# Designing a Binder for the POP5 Subunit of Ribonuclease P/MRP

Our target is the POP5 protein subunit of ribonuclease P/MRP from Unionidae, a family of freshwater mussels. Its partner is a 90-residue minibinder.

Target sequence: MVRHKNRYILCEIIYTDNKRIERHMTDYMVYGAVISALQTAHGDFGIGSLQSSLCVKYVNPITSMVLIRARRGAHKMVQSALYFIKKIGQYEAFFRTLHLGGTIRSCCKFLIKHHKQKLPKLLSECKDEEERRKVQEIISSYSDEYKKEQLIASF

Starting binder: MSEEEKDEKRKEIARKMSENLGVNEEEILEELRDMGKASPEERVFIIKIEPFDMQDDLKEEVEENVPPEEREEKFKLVDELIDKVIELLQ

## The site

Nothing here comes from the bench: the structures and the binding effects are all computational predictions.

The target offers a greasy patch, with Ile104, Cys108, Leu111 and Ile112 on a helix and Tyr58 on a strand. Around it lies positive charge: Arg3, Lys5, Lys57, Arg69, Arg105, Lys109 and Lys116. The binder answers mainly with its helix 3, where Phe45, Ile46 and Ile49 meet the grease and a row of acids meets the charge.

Each step applies its substitutions to the baseline, the best design so far.

## Helix 3, around Asp53

The first step is P40Y + D53Q + D57E, all on helix 3. With these in place, the binder is predicted to underperform the baseline by a wide margin. In the baseline, Asp53 hydrogen-bonds to the target's Tyr8 and forms salt bridges with Lys57 and Arg69; Asp57 also pairs with Arg69, while Pro40 has no steady contact. The variant's pose is too uncertain to read. A plausible reason is that Gln53 is neutral and cannot replace those salt bridges, but three changes came together. The baseline stays.

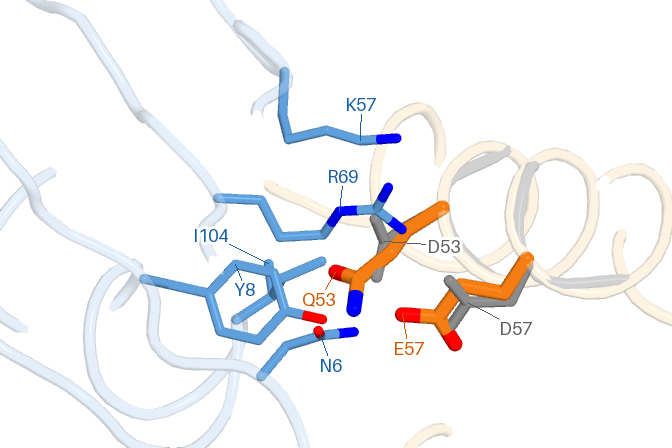
Close-up of D53Q and D57E laid onto the earlier pose, near target residues Tyr8, Lys57 and Arg69, with the old side chains gray, the new ones orange and the target blue. Dashes in these pictures mark polar contacts in a single prediction; some don't hold up in repeat predictions, and the text doesn't count them.

Next comes D34H + I49V, on helices 2 and 3. Following this pair, the target is expected to be bound worse than by the baseline, which is kept. His34 gains a backbone hydrogen bond to the target's Arg105, which Asp34 only grazed. Val49 still packs on Tyr58 and Ile104, as Ile49 did. Valine is smaller, so it may fill that greasy spot less well, though D34H could share the blame.

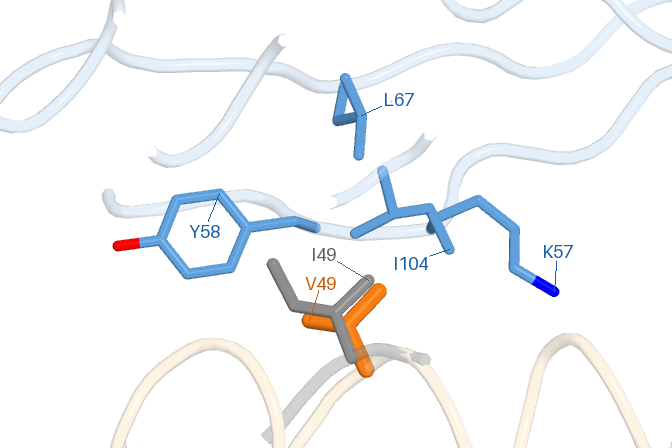
Close-up of I49V beside target residues Tyr58 and Ile104.

Now A38D + D53T, one in the loop before helix 3 and one on the helix. Carrying both, the complex with the target is predicted to be much less stable than the baseline, so we do not move. Ala38 had only a slight touch with the target's Arg105. Asp53 had its full set of polar contacts, and no trustworthy pose shows what Thr53 does instead. Threonine, like glutamine, has no charge to offer Lys57 and Arg69, which may be part of the problem.

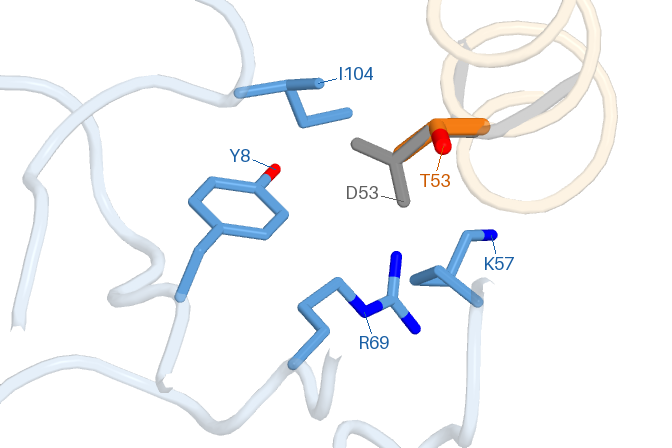
Close-up of D53T laid onto the earlier pose, near target residues Tyr8, Lys57 and Arg69.

## The greasy face: positions 45 and 46

I46L + E60D changes two helix 3 residues conservatively. Binding to the target after this step is, tentatively, predicted to improve, and both substitutions enter the baseline. Leu46 packs on the same target residues as Ile46: Ile104, Arg105 and Cys108. Asp60 keeps the salt bridge with Arg69. Elsewhere, Gly22 gains a backbone hydrogen bond with Met1, and Val23 and Ile28 now pack on Arg3. Against that, Phe45 loses Cys108, Asp57 loses Arg69 and Glu61 loses Lys5. The contacts do not settle which change helps.

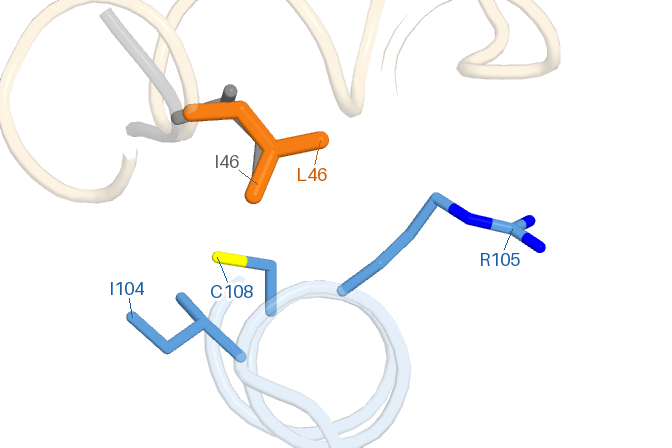
Close-up of I46L beside target residues Ile104, Arg105 and Cys108.

E31L + F45A follows, on helices 2 and 3. With these in place, the binder is predicted to fall far short of the baseline, which remains. Glu31 had a salt bridge with the target's Arg3; Leu31 hardly meets it. Phe45 packed on Leu111, Ile112, His115 and Tyr142, whereas Ala45 reaches only Cys108 and Ile112. The pose also shifts, and the contacts of Gly22, Val23 and Ile28 with the target's first residues disappear. Alanine is probably too small to fill phenylalanine's place, but the step does not isolate it.

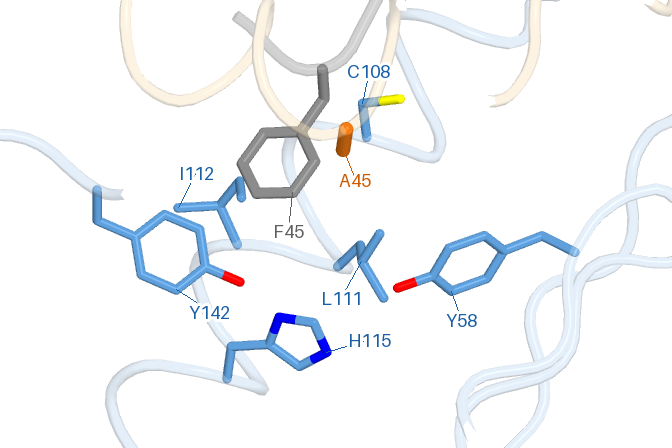
Close-up of F45A among target residues Leu111, Ile112, His115 and Tyr142.

E42Y + L46I puts an aromatic ring at 42 and returns 46 to isoleucine. Following this step, the target is expected to be bound far worse than by the baseline, which stands. Tyr42 packs on Cys108, Lys109 and Ile112 but gives up Glu42's salt bridge with Arg105. Ile46 merely grazes Arg105, losing Ile104 and Cys108. Asp34 loses its own salt bridge with Arg105. Tyrosine's lack of negative charge may matter here, alongside the poorer packing at 46.

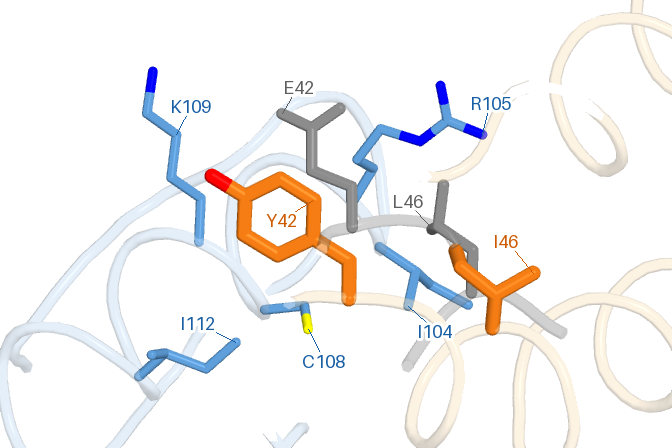
Close-up of E42Y and L46I near target residues Ile104, Arg105, Cys108 and Ile112.

## Glu42 and its neighbours

E42Q + E50R alters two acids on helix 3. Carrying them, the complex is predicted to be much less stable than the baseline, and neither is kept. Glu42 held the salt bridge with the target's Arg105 and packed on Lys109 and Ile112; Glu50 packed on Ile104. The new pose is too doubtful to show replacements. Both changes strip negative charge from a surface facing a basic target, and Arg50 adds positive charge, a likely handicap.

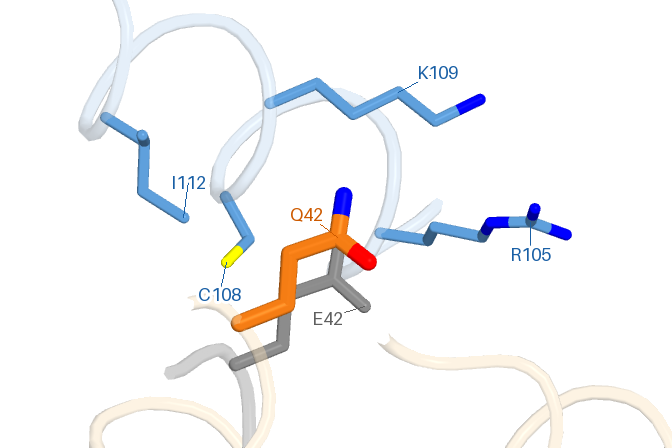
Close-up of E42Q near target residues Arg105, Lys109 and Ile112.

E42D + K48Y keeps the acid at 42 but shortens it. Binding to the target after this step is, tentatively, predicted to be greatly reduced, so the baseline holds. Lys48 had no steady contact to lose. Once more the pose is unreliable. Aspartate's shorter side chain may reach Arg105 less easily than glutamate's, but Tyr48 is an equally open suspect.

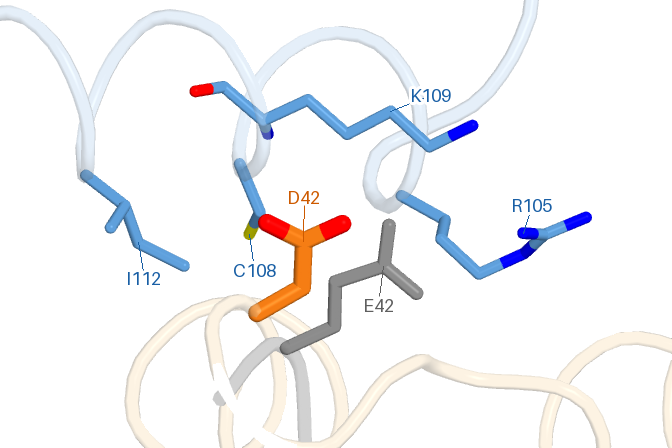
Close-up of E42D laid onto the earlier pose, near target residues Arg105, Lys109 and Ile112.

K48N + D60E puts a small polar residue at 48 and restores glutamate at 60. With these in place, the binder is predicted to outperform the baseline, and both are carried forward. Asn48 makes a hydrogen bond to the backbone of the target's Tyr142, where Lys48 had nothing steady. Glu60 keeps the salt bridge with Arg69, and Glu42 now touches Cys108. The new hydrogen bond may help, though the two changes are not separated.

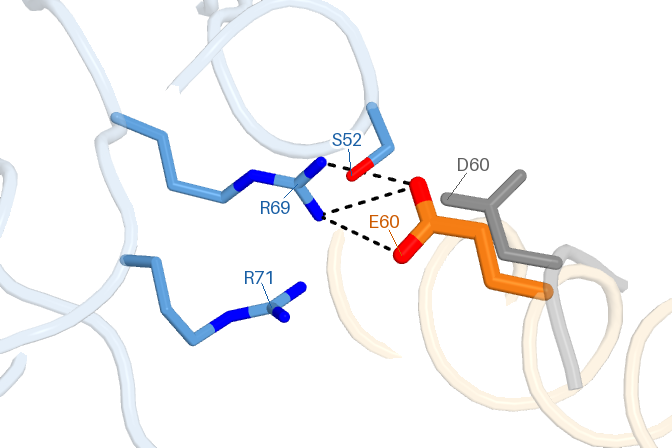
Close-up of D60E near target residues Ser52, Arg69 and Arg71.

E42D + I49W brings the shorter acid back, with a large aromatic at 49. Following this step, the target is expected to be bound far worse than by the baseline, which is unchanged. Glu42 had its salt bridge with Arg105, and Ile49 packed on Tyr58 and Ile104. No dependable pose emerges for either newcomer. Tryptophan may simply be too bulky for isoleucine's place.

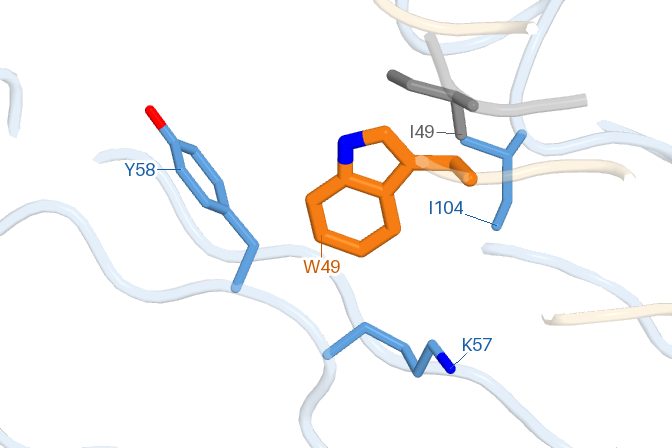
Close-up of I49W near target residues Tyr58 and Ile104.

## Across the helix 3 contact face

L46F + N48Q + D53E enlarges three contact residues. Carrying them, the complex is predicted to be much less stable than the baseline, so all three are dropped. At stake were Leu46's packing on Ile104, Arg105 and Cys108, Asn48's hydrogen bond to the backbone of Tyr142, and Asp53's contacts with Tyr8, Lys57 and Arg69. The pose cannot be trusted. Glu53 keeps the charge, so extra size, there or elsewhere, is the likelier difficulty.

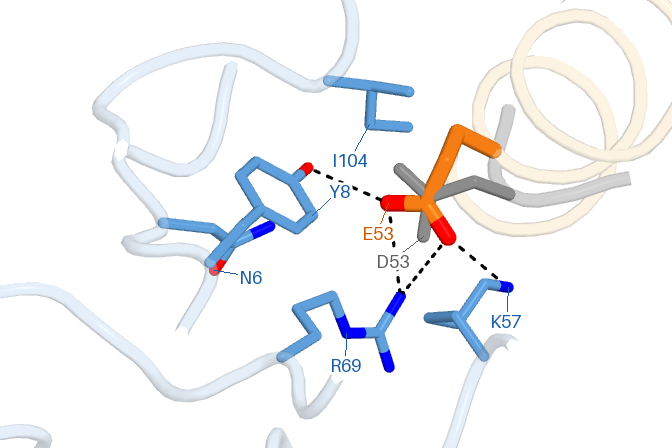
Close-up of D53E near target residues Tyr8, Lys57 and Arg69.

A38I + E64Q touches both ends of the helix 3 region. Binding to the target after this step is, tentatively, predicted to be greatly reduced, and the baseline stays. Ile38 does pack on Arg105, but Gln64 loses Glu64's hydrogen bond to His4. The pose shifts: Glu31, Glu50 and Asp53 find Arg3, while Gly22 loses Met1, and Val23 and Ile28 lose Arg3. The added contact at 38 evidently does not make up for the rest.

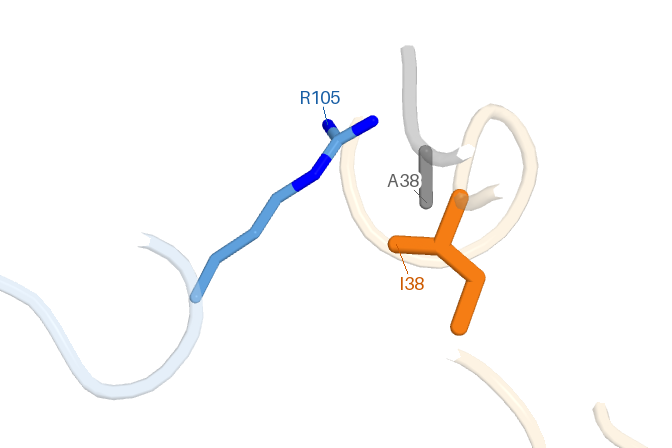
Close-up of A38I beside target residue Arg105.

D53W + D57Y exchanges two acids for aromatics. With these in place, the binder is predicted to underperform the baseline badly, and it goes no further. Asp53 served Tyr8, Lys57 and Arg69; Asp57, in this baseline, had a salt bridge with Arg3. The new pose is not reliable. Losing two negative charges among so many basic residues is a reasonable explanation.

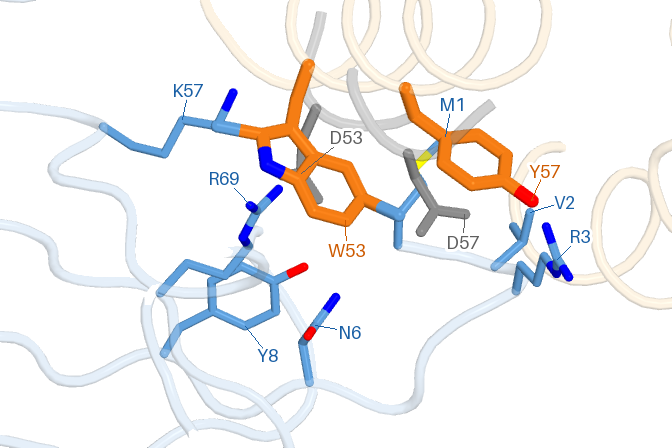
Close-up of D53W and D57Y near target residues Arg3, Tyr8, Lys57 and Arg69.

## Positions 48 and 50, and the target's first residues

N48K + E50S returns lysine to 48 and trims 50. Following this step, the target is expected to be bound about as well as by the baseline, which is retained. Lys48 loses the hydrogen bond to Tyr142's backbone. Ser50 barely meets Ile104 and loses Glu50's hydrogen bond to the backbone of Arg105. Leu46 drops Ile104 and Cys108, while Lys37 gains packing on Arg105. The contacts do not explain why these losses cost so little.

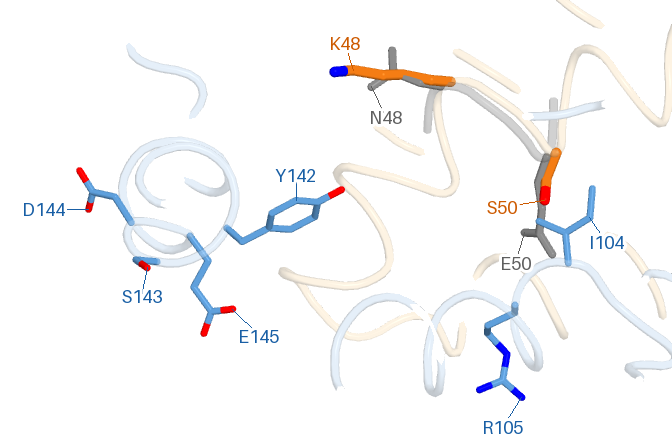
Close-up of E50S and N48K near target residues Ile104, Arg105 and Tyr142.

I28W + L46H works on helices 2 and 3. Carrying it, the complex is predicted to be much less stable than the baseline, which persists. Trp28 packs on Val2 as well as Arg3. His46 keeps Arg105 and Cys108 but loses Ile104. The pose shifts, and Gly22 and Val23 lose their contacts with Met1 and Arg3. Histidine is more polar than leucine, so it probably suits this greasy spot less.

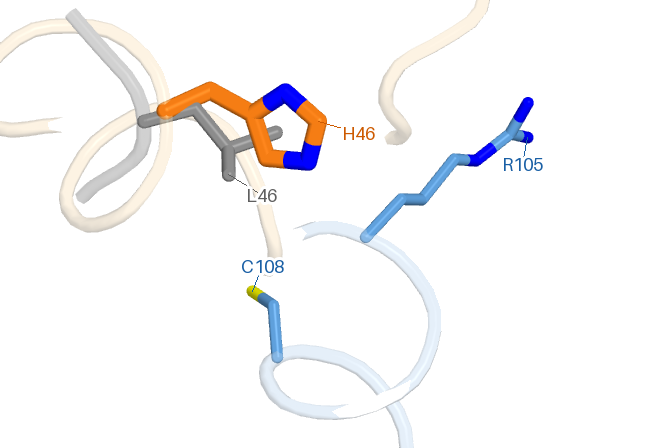
Close-up of L46H, with the old binder laid onto the new pose, beside target residues Arg105 and Cys108.

L21F + E41Q + L46I spans helices 1 and 3. Binding to the target after this step is, tentatively, predicted to be greatly reduced, leaving the baseline alone. Phe21 loses Leu21's faint touch on Met1. Gln41 has only slight contacts where Glu41 packed on Ile112 and paired with Lys116. Ile46 keeps Cys108 but loses Ile104 and Arg105. Neutral glutamine cannot form the salt bridge, one probable cost among several.

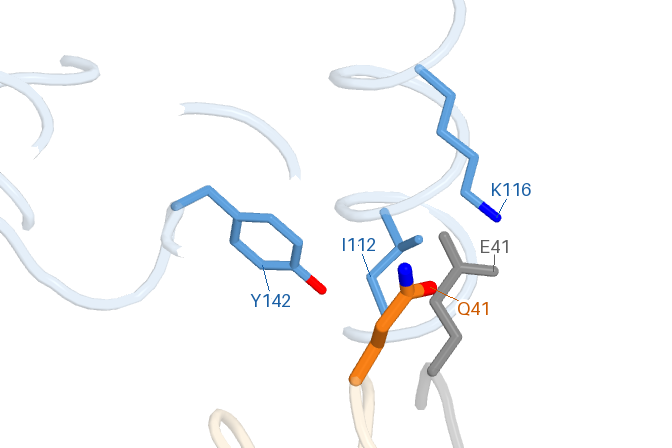
Close-up of E41Q near target residues Ile112, Lys116 and Tyr142.

V23D + E41W + E60T combines a loop change with two on helix 3. With these in place, the binder is predicted to fall well below the baseline, which is kept. Asp23 gains a salt bridge with Arg3 and a backbone hydrogen bond with Met1. Trp41 packs on Ile112 and Lys116 without Glu41's salt bridge, and Thr60 loses Arg69 altogether. Two acidic partnerships lost for one gained may account for some of the fall.

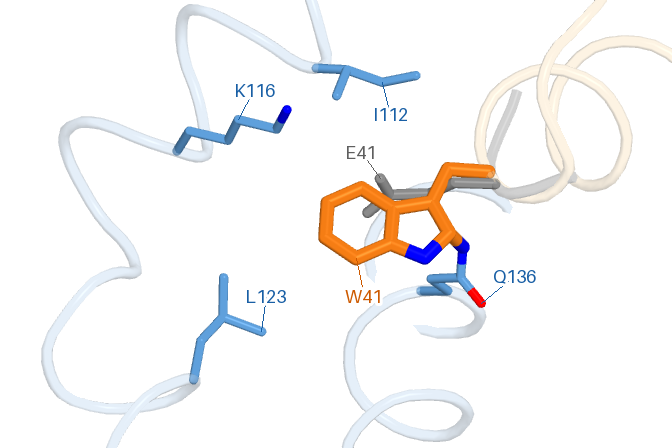
Close-up of E41W, with the old binder laid onto the new pose, near target residues Ile112 and Lys116.

## Positions 50, 57 and 78

E50S + D57N + V78I changes two helix 3 residues and one on helix 4. Following this step, the target is expected to be bound better than by the baseline, and all three are adopted. Ser50 again gives up most of Glu50's contact. Asn57 trades the salt bridge with Arg3 for hydrogen bonds to Asn6 and Arg69. Position 78 has no steady contact either way. Lys37 packs on Arg105 despite their like charges, and Asp53 loses Arg69 but keeps Lys57. Asparagine's polar side chain may suit this spot, though its share is not isolated.

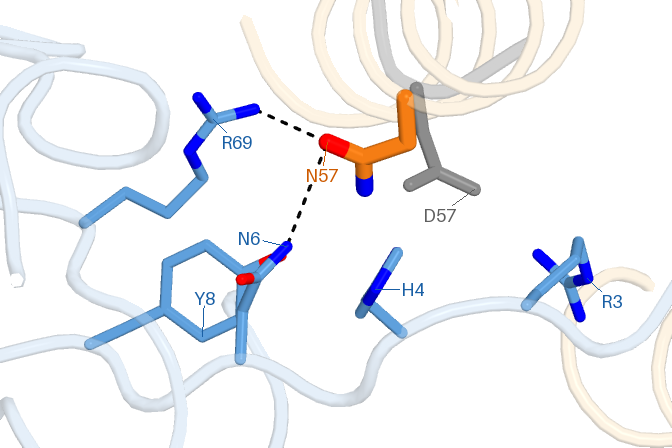
Close-up of D57N near target residues Arg3, Asn6 and Arg69.

## The complex as a whole

That design is the overall best, with a large predicted gain over the start. It carries I46L, K48N, E50S, D57N and V78I.

Final binder: MSEEEKDEKRKEIARKMSENLGVNEEEILEELRDMGKASPEERVFLINISPFDMQDNLKEEVEENVPPEEREEKFKLIDELIDKVIELLQ

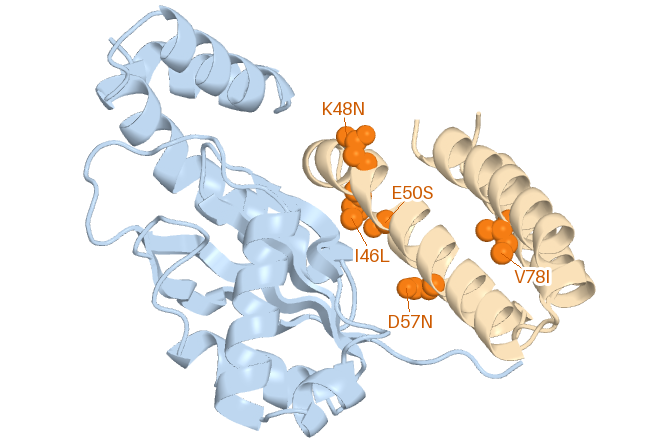
The whole final complex, target pale blue and binder pale orange, with the side chains that differ from the start as orange spheres.

## What this target wants from a binder

The predictions favor a greasy core ringed by acids. Phe45, Leu46 and Ile49 fill the core against Tyr58, Ile104, Cys108, Leu111 and Ile112. Alanine at 45, tryptophan at 49, and phenylalanine or histidine at 46 all came with large predicted losses; valine at 49 came with a smaller one. Isoleucine at 46 served the start, but going back to it accompanied two large losses.

Around the core, the charge should be negative and well placed. Glu41 faces Lys116, Glu42 faces Arg105, and Asp53 faces Tyr8 and Lys57. Every replacement tried at these three positions came with a large predicted loss, even those at 42 and 53 that kept the charge, so length seems to matter too. At 60, either acid appeared in improved designs, while threonine did not.

Not every acid is needed. Position 57 accepts asparagine, and 50 tolerates serine, whereas arginine at 50 appeared only in a poor design. Asparagine at 48 is favored but perhaps not essential. Finally, the contacts of Gly22, Val23 and Ile28 with Met1 and Arg3 look worth protecting, since several poor designs lost them. Nearly all these substitutions were tried in company, so these are leanings to test one at a time.